# Nanobody mutations against a HicB-like antitoxin

The target is a bacterial protein containing a HicB-like antitoxin domain.

Target sequence: MVKVKSLSKKILKYTAIFEPAEEGGYVVSVPALPGCVSQGETFEEAVSMIKDAMEGYLEVLKEEKQEIPQEGPNVVITQISVQNPAVSL

Starting nanobody, numbered sequentially along its chain: AVQLQASGGGFVQPGGSLRLSCAASGFTRSNYAMGWFRQAPGKEREFVSYIGHRNGSTYYADSVKGRFTISRDNSKNTVYLQMNSLRAEDTATYYCAKGRPGVHPFTEQLTDYWGQGTQVTVSS

Folding the sequences together gives this model.
Amino acid sequence: MVKVKSLSKKILKYTAIFEPAEEGGYVVSVPALPGCVSQGETFEEAVSMIKDAMEGYLEVLKEEKQEIPQEGPNVVITQISVQNPAVSL
Amino acid sequence: AVQLQASGGGFVQPGGSLRLSCAASGFTRSNYAMGWFRQAPGKEREFVSYIGHRNGSTYYADSVKGRFTISRDNSKNTVYLQMNSLRAEDTATYYCAKGRPGVHPFTEQLTDYWGQGTQVTVSS
Repeated sequence: MVKVKSLSKKILKYTAIFEPAEEGGYVVSVPALPGCVSQGETFEEAVSMIKDAMEGYLEVLKEEKQEIPQEGPNVVITQISVQNPAVSL
Repeated sequence: AVQLQASGGGFVQPGGSLRLSCAASGFTRSNYAMGWFRQAPGKEREFVSYIGHRNGSTYYADSVKGRFTISRDNSKNTVYLQMNSLRAEDTATYYCAKGRPGVHPFTEQLTDYWGQGTQVTVSS
């Protein structure tokens, strides 16, 4: 079955990453929309602000006739350990 | 090329008001997030306010909250900063800032373009 319907979705959903800021609140980014960033003093404010940023990002893509990125289903976010190359043995 | 022209600075007594303007040119788009920073002599440039892609998404530094109002003209190339109840500590050069698409410019690193500064001096 061809995935044609994913290009016609009326509501788009993207994963947002909330990182606590040193002074309280959050800085928020959207991995599927590279460079999309905002912040808020509370989680709820940060959600509202990143929504505005996302809308602006997507509007520019539409006006430039670029493809709207889709986030695939079942995204997994996890931590993977690696050796720090700046630490000498 | 995008240019940001800040104007409206001047001398004012404490408690007074000024209205800064920032006109953007070089693009037809007016829905980028835009904001204001300021720099007092001997200090680092600090964030003041931004307005998102719609007028209802505004944010203010704590030091100006309740006294300053950021807005955008619906003709869409000009952002304003209404500064009321001005204090001596508001004395600074004020810079207009513009973010890239999808970026609210609340730090210098998030700012794509800077305007020329306009001086605001609050003194008795």

Structures and binding changes alike are computed, not measured, and reflect how a structure prediction model scores each mutant's interface.

## CDR3 and the other loops

What does F106L do? The binder's Phe106, in CDR3, lies against the target's strand residues Val27, Val37, Ser38 and Gln39.

Result: Predicted binding is greatly reduced, and the mutant cannot be placed reliably on the target. Leucine is hydrophobic too, so this surface probably needs the breadth of a flat aromatic ring.

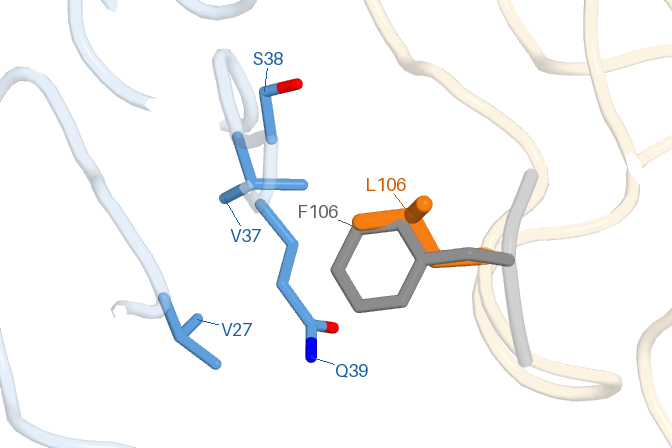
F106L is shown with the old side chain in gray, the new one in orange, and target Val27, Val37, Ser38 and Gln39 in blue. The close-ups each come from a single predicted structure, whose polar contacts are dashed; the discussion ignores those that don't recur across predictions.

How does D112L fare? The binder's Asp112, also in CDR3, makes no consistent contact with the target.

Result: This is a large predicted loss, with no dependable model of the complex. Target contacts do not explain it, though the aspartate may help shape the loop.

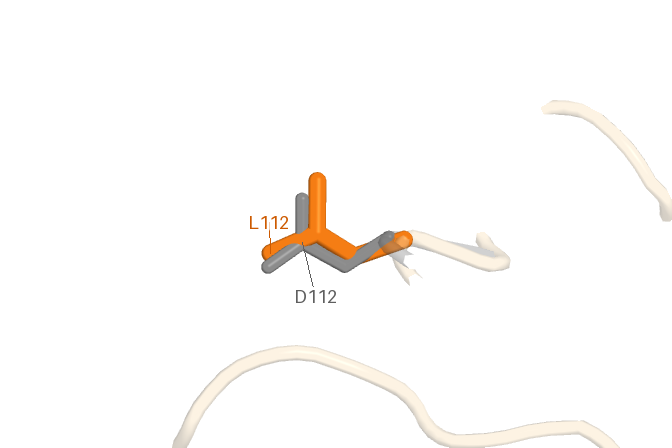
D112L is shown, with no target residue near enough to draw.

What follows from R29V+S57I? In CDR1, Arg29 rests on target Val60 and forms a salt bridge with Glu63. In CDR2, Ser57 sits against target Met49 and Asp52.

Result: The modelled interaction gets weaker, and the binding geometry becomes uncertain. Losing the charge pair or crowding target Asp52 with isoleucine could be responsible, but the effects cannot be separated.

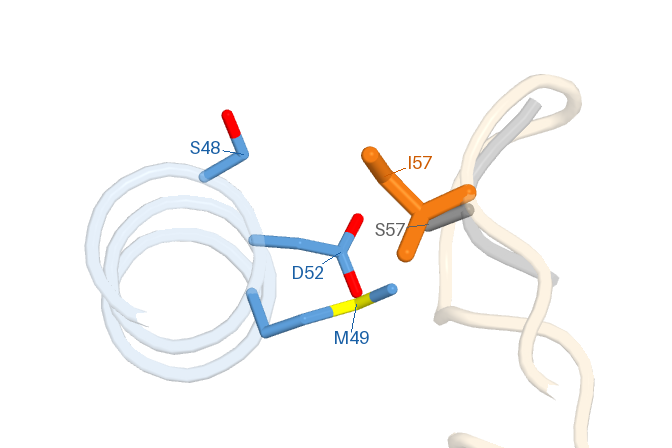
S57I is shown with target Ser48, Met49 and Asp52.

What is the effect of F106Y+Q109E? Both lie in CDR3, where Phe106 covers target Val27, Val37, Ser38 and Gln39, and Gln109 has no regular partner on the target.

Result: Predicted binding is improved, and this mutant becomes the current lead. Tyr106 lies against target Ser38 and Gln39, while Glu109 makes no lasting contact. Binder Tyr59 gains a hydrogen bond to target Gln39, and binder His53 loses one to the backbone of target Asp52. This comparison alone cannot credit either mutation.

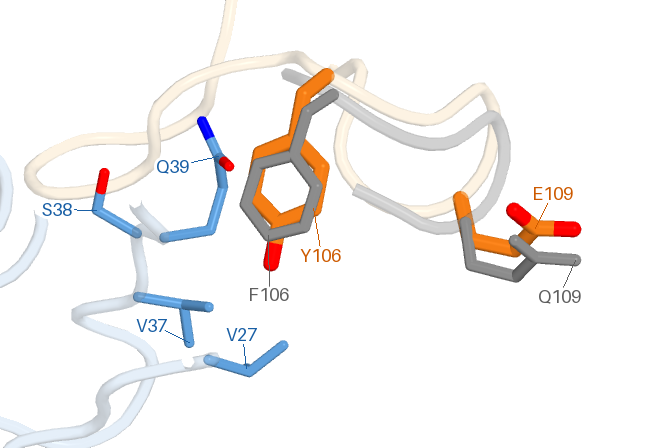
F106Y+Q109E is shown with target Val27, Val37, Ser38 and Gln39.

What happens with Y106F, which leaves Glu109 in place? It removes the hydroxyl from the binder ring that meets target Ser38 and Gln39.

Result: The mutant is inferior by the score, although Phe106 again reaches target Val27 and Val37. Tyrosine is therefore preferred in this background, perhaps because its hydroxyl suits the polar surroundings. Touching more residues need not mean a better fit.

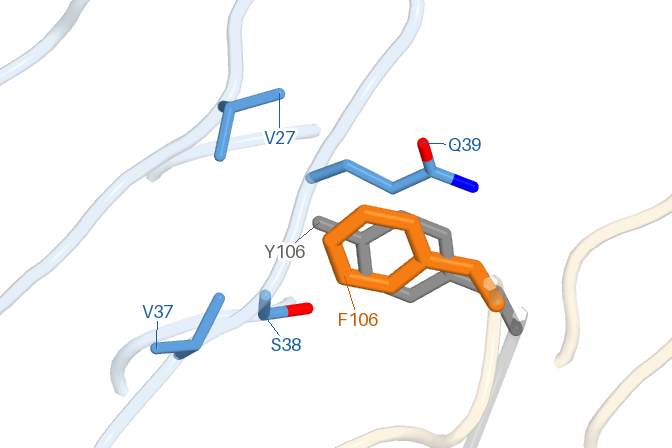
Y106F is shown beside target Val27, Val37, Ser38 and Gln39.

How does S30H+H104L compare with the current lead? Ser30, in CDR1, hydrogen-bonds to target Glu63 through both backbone and side chain. His104, in CDR3, pairs its backbone with that of target Val37, hydrogen-bonds to Ser38 and Asp52, and nestles against Met49 and Ala53.

Result: The pair is predicted to be severely damaging, and no trustworthy complex emerges. Leucine cannot reproduce histidine's polar link between the target's strand and helix. That is a likely cause, although S30H may contribute.

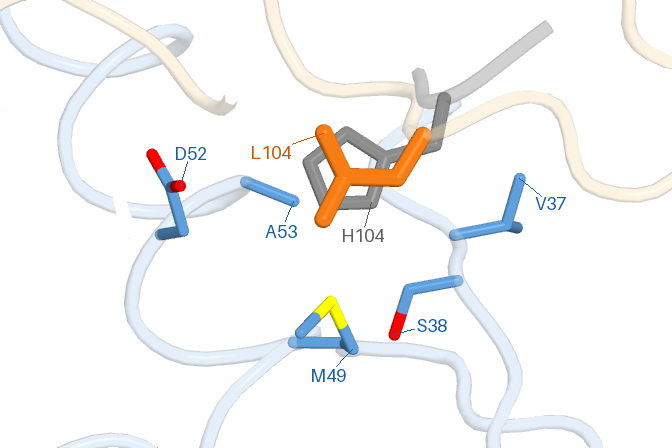
H104L is shown among target Val37, Ser38, Met49, Asp52 and Ala53.

## The target's helical face

What does H53R do? The binder's His53, in CDR2, lies over target Gly56, and its backbone hydrogen-bonds to Asp52.

Result: Predicted binding is reduced. Arg53 keeps the backbone bond and forms salt bridges with target Glu55 and Glu59, while binder Arg29, Asn31 and Tyr50 also gain polar contacts. These additions do not explain the loss.

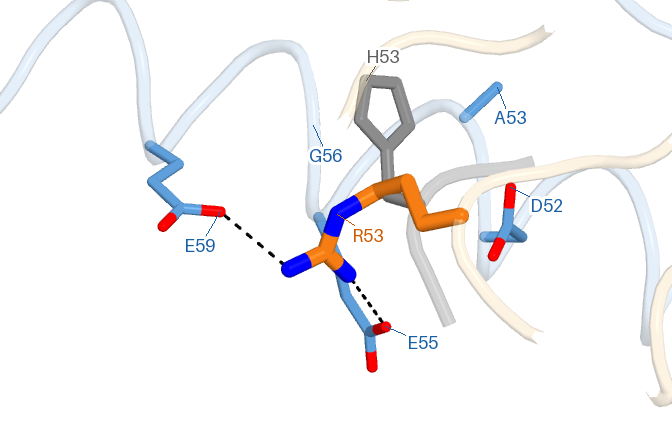
H53R is shown with target Asp52, Ala53, Glu55, Gly56 and Glu59.

What comes of P101V? The binder's Pro101, in CDR3, presses against target Val60.

Result: The modelled interaction gets much weaker, leaving the nanobody without a well-defined position. Valine is also nonpolar, but it lacks the ring that restrains the backbone and may set the path of CDR3.

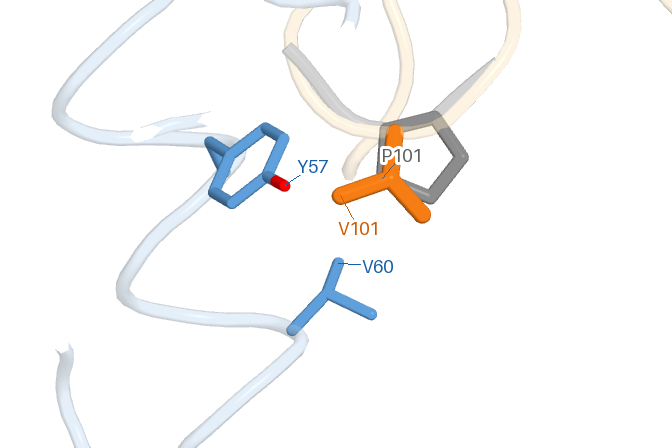
P101V is shown with target Tyr57 and Val60.

And P101I? Here isoleucine replaces the same proline next to target Val60.

Result: The predicted loss is again large, and the new contacts cannot be read reliably. Both mutants suggest that proline's shape matters more here than hydrophobic bulk.

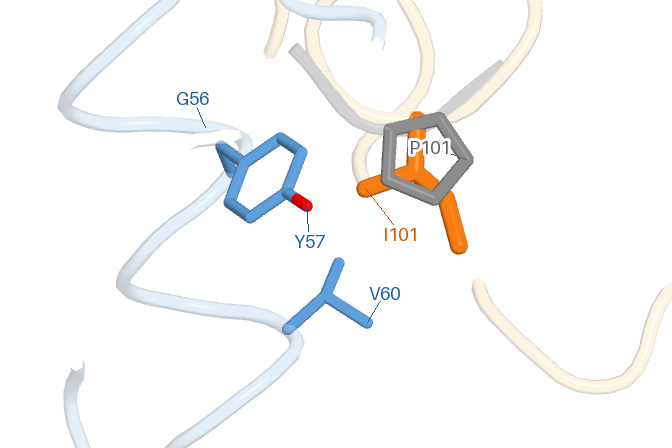
P101I is shown with target Gly56, Tyr57 and Val60.

How does Y32H fare? The binder's Tyr32, in CDR1, only grazes target Val60.

Result: The mutation is predicted to be damaging. His32 has no consistent target contact, although binder Val103 and Leu110 now settle against target Val37. The larger tyrosine ring may fill the edge of the interface better or support the neighbouring loops.

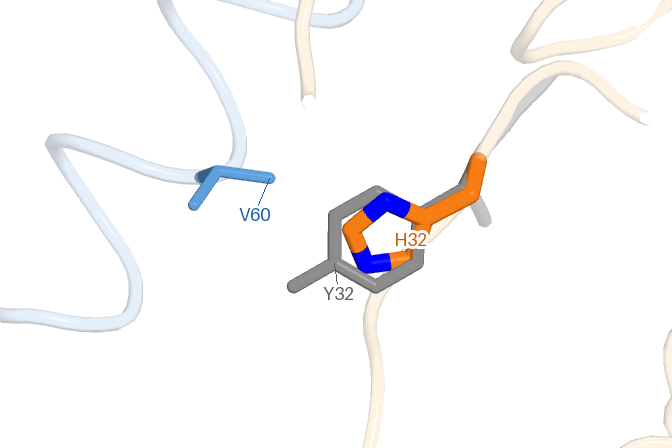
Y32H is shown beside target Val60.

## CDR2 and its surroundings

What is the effect of Y59R? The binder's Tyr59, in CDR2, hydrogen-bonds to target Gln39 and Glu41 and lies against both, as well as Glu45.

Result: The modelled interaction gets weaker. Arg59 still touches target Gln39 and forms a salt bridge with Glu45, but the tyrosine's hydrogen bonds are gone. Binder Tyr50 also loses its bond to target Gln39 and its contact with Met49. A charge pair apparently cannot replace this network.

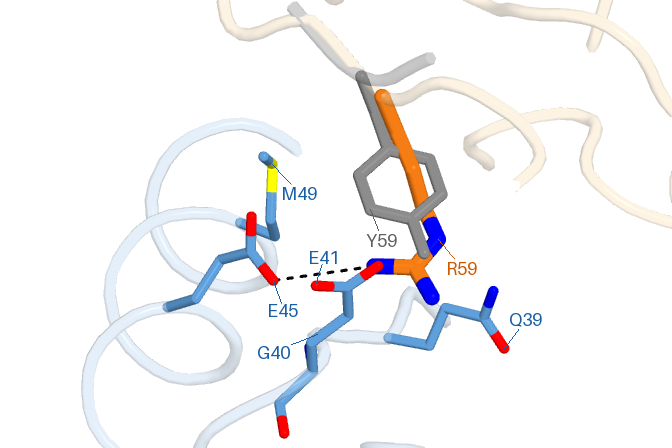
Y59R is shown with target Gln39, Gly40, Glu41, Glu45 and Met49.

What happens with Y32W+G52N? Tyr32 in CDR1 brushes target Val60, and Gly52 in CDR2 just reaches target Asp52.

Result: Predicted binding is sharply reduced, with no convincing arrangement of the two proteins. Both mutations add bulk, and replacing glycine also limits backbone freedom, so either could disturb the loops.

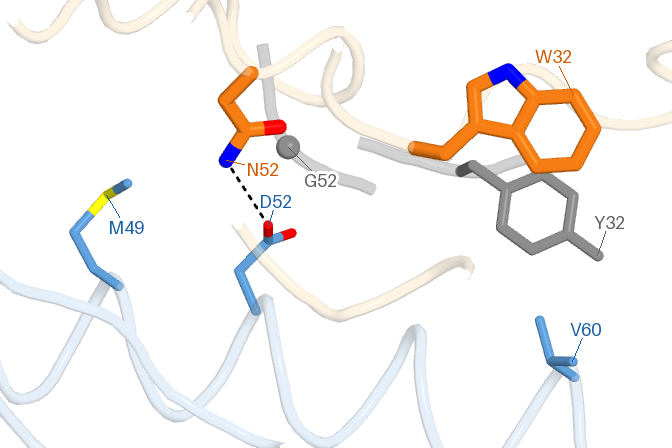
Y32W+G52N is shown with target Met49, Asp52 and Val60.

What follows from Y50M+V103F? Tyr50, in CDR2, hydrogen-bonds to target Ser38 and Gln39 and leans on Met49. Val103, in CDR3, makes only glancing contact with target Gly35 and Val37.

Result: The mutant is far inferior by the score, and its placement is uncertain. Methionine lacks tyrosine's hydroxyl, and phenylalanine may be too large at position 103. Neither mutation can be singled out.

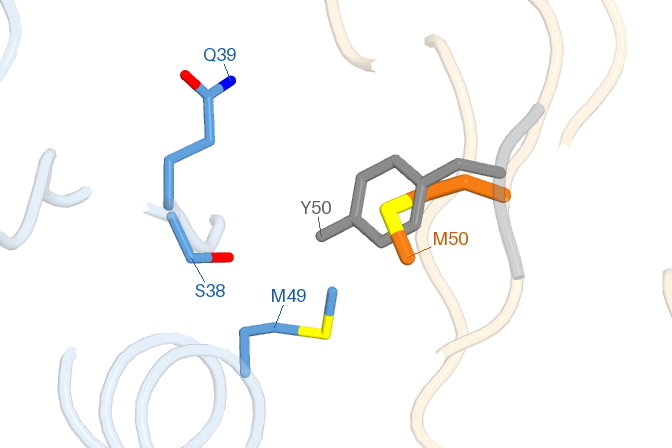
Y50M is shown with target Ser38, Gln39 and Met49.

What does N55P do? The binder's Asn55 lies in CDR2, without any regular contact with the target.

Result: This is a predicted gain, and the mutation joins the current lead. Pro55 has no regular target contact either, but binder Asn31 now touches target Glu59 and hydrogen-bonds to Glu63, while binder His53 reaches target Glu55. Proline may act indirectly by holding CDR2 in a suitable shape.

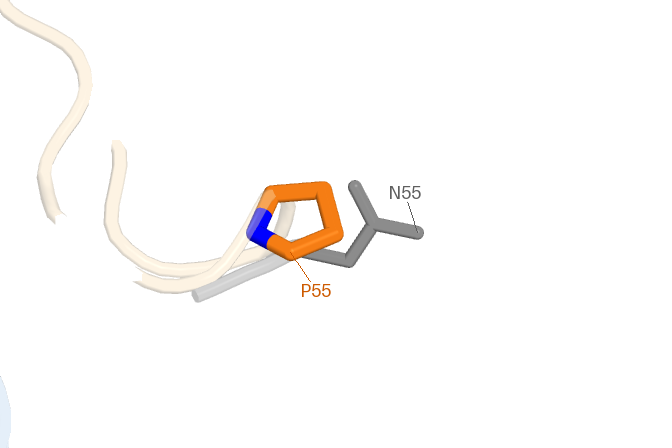
N55P is shown, with no target residue within drawing distance.

## Loop positions along the helix

How does N31K compare with the current lead? The binder's Asn31, in CDR1, meets target Glu59 and Val60 and hydrogen-bonds to Glu63.

Result: Predicted binding is essentially unchanged, so Asn31 stays. Lys31 touches the same residues and forms a salt bridge with target Glu63. Exchanging one polar interaction for another appears to be an even trade.

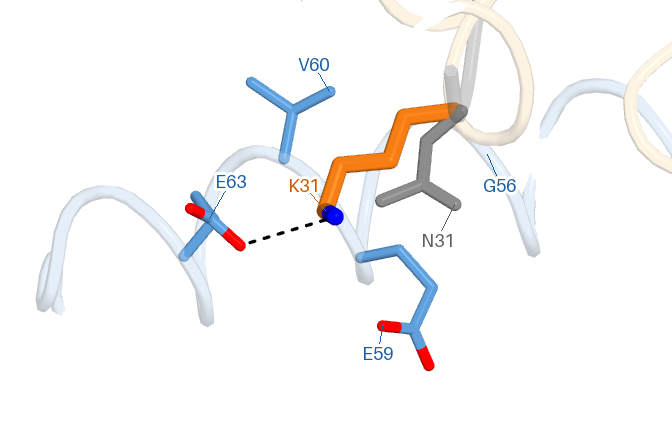
N31K is shown with target Gly56, Glu59, Val60 and Glu63.

What does H53R do with Pro55 present? The binder's His53 now lies against target Glu55, Gly56 and Glu59, with its backbone still bonded to Asp52.

Result: The mutation is predicted to be tolerated but offers no clear advantage, and His53 stays. Arg53 keeps the backbone bond and makes a salt bridge with target Glu55, while binder Tyr59 loses contact with target Glu45. Arginine's cost seems to depend on the surrounding loop, but in neither background do its salt bridges bring a predicted gain.

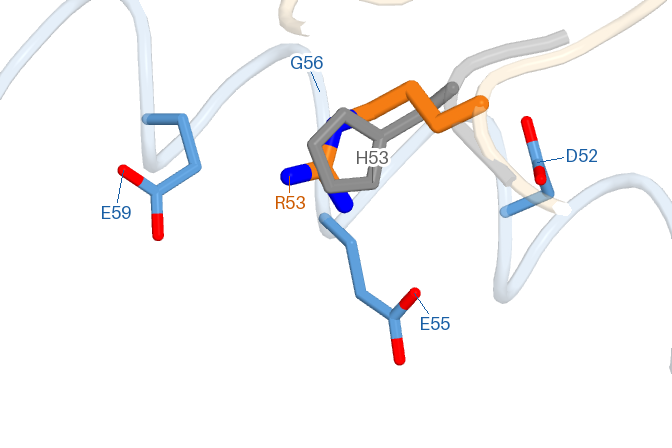
H53R is shown beside target Asp52, Glu55, Gly56 and Glu59.

What comes of H104N? The binder's His104 hydrogen-bonds to target Ser38 and Asp52, fits against Met49 and Ala53, and pairs backbone to backbone with Val37.

Result: The modelled interaction gets far weaker, and no reliable complex is found. This time the loss belongs to position 104 alone. Asparagine can form hydrogen bonds, but it probably lacks the reach and ring surface that this site needs.

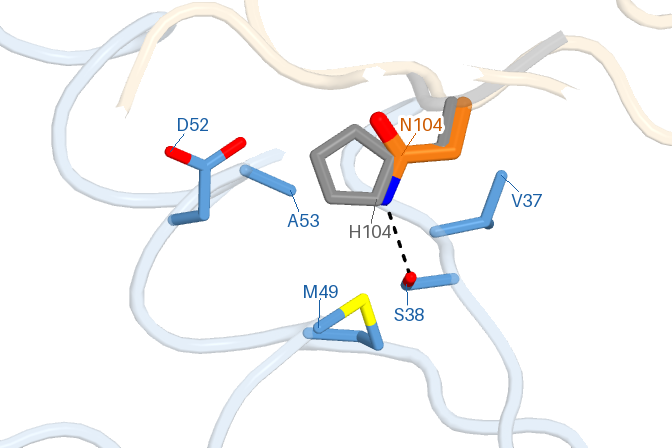
H104N is shown among target Val37, Ser38, Met49, Asp52 and Ala53.

How does R29F fare? In the current lead, Arg29 of CDR1 has no persistent contact with the target.

Result: The mutant is superior by the score and becomes the current lead. Phe29 has no persistent target contact either, so the contacts leave the gain unexplained. The ring might help organize CDR1 from within.

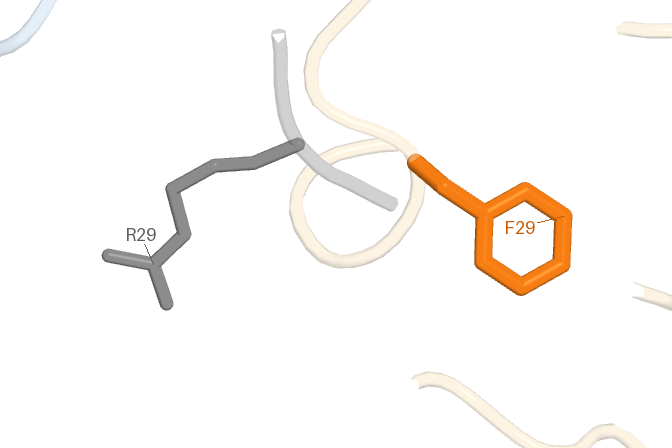
R29F is shown with the old binder laid onto the new pose and no target residue close enough to draw.

## The whole interface

The best design overall carries R29F+N55P+F106Y+Q109E. Its predicted binding is greatly improved over the start, and its interface is modelled with confidence.

Final sequence: AVQLQASGGGFVQPGGSLRLSCAASGFTFSNYAMGWFRQAPGKEREFVSYIGHRPGSTYYADSVKGRFTISRDNSKNTVYLQMNSLRAEDTATYYCAKGRPGVHPYTEELTDYWGQGTQVTVSS

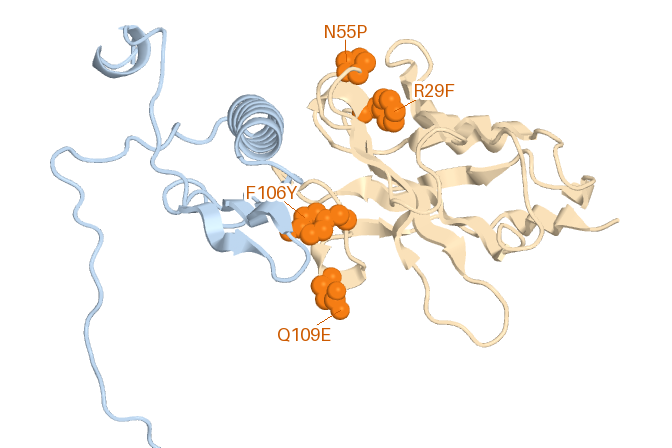
The final complex is shown with the target in pale blue, the binder in pale orange, and side chains that differ from the start as orange spheres.

The predictions favor a binder that engages the target's strand and helical surfaces together. In CDR3, the backbones of Gly102 and His104 pair with target Val37, and the histidine ring links target Ser38 to Asp52. Position 101 does best with proline against target Val60. Position 106 calls for an aromatic ring, with tyrosine ahead of phenylalanine.

In CDR2, the favored design has Tyr50 and Tyr59 combining packing with hydrogen bonds around target Ser38, Gln39 and Glu41, while His53, Arg54 and Ser57 gather around target Asp52. In CDR1, tyrosine is preferred to histidine at position 32, and position 31 accepts asparagine or lysine opposite target Glu63. The predictions also favor Phe29, Pro55 and Asp112, which make no steady target contact and may shape the binder's loops.

They argue against swapping the rings at positions 101, 104 and 106 for open-chain side chains, even ones of similar polarity. They also give no reason to add positive charge simply because the target's helical face is acidic: new salt bridges from binder positions 31, 53 and 59 leave predicted binding unchanged or reduced.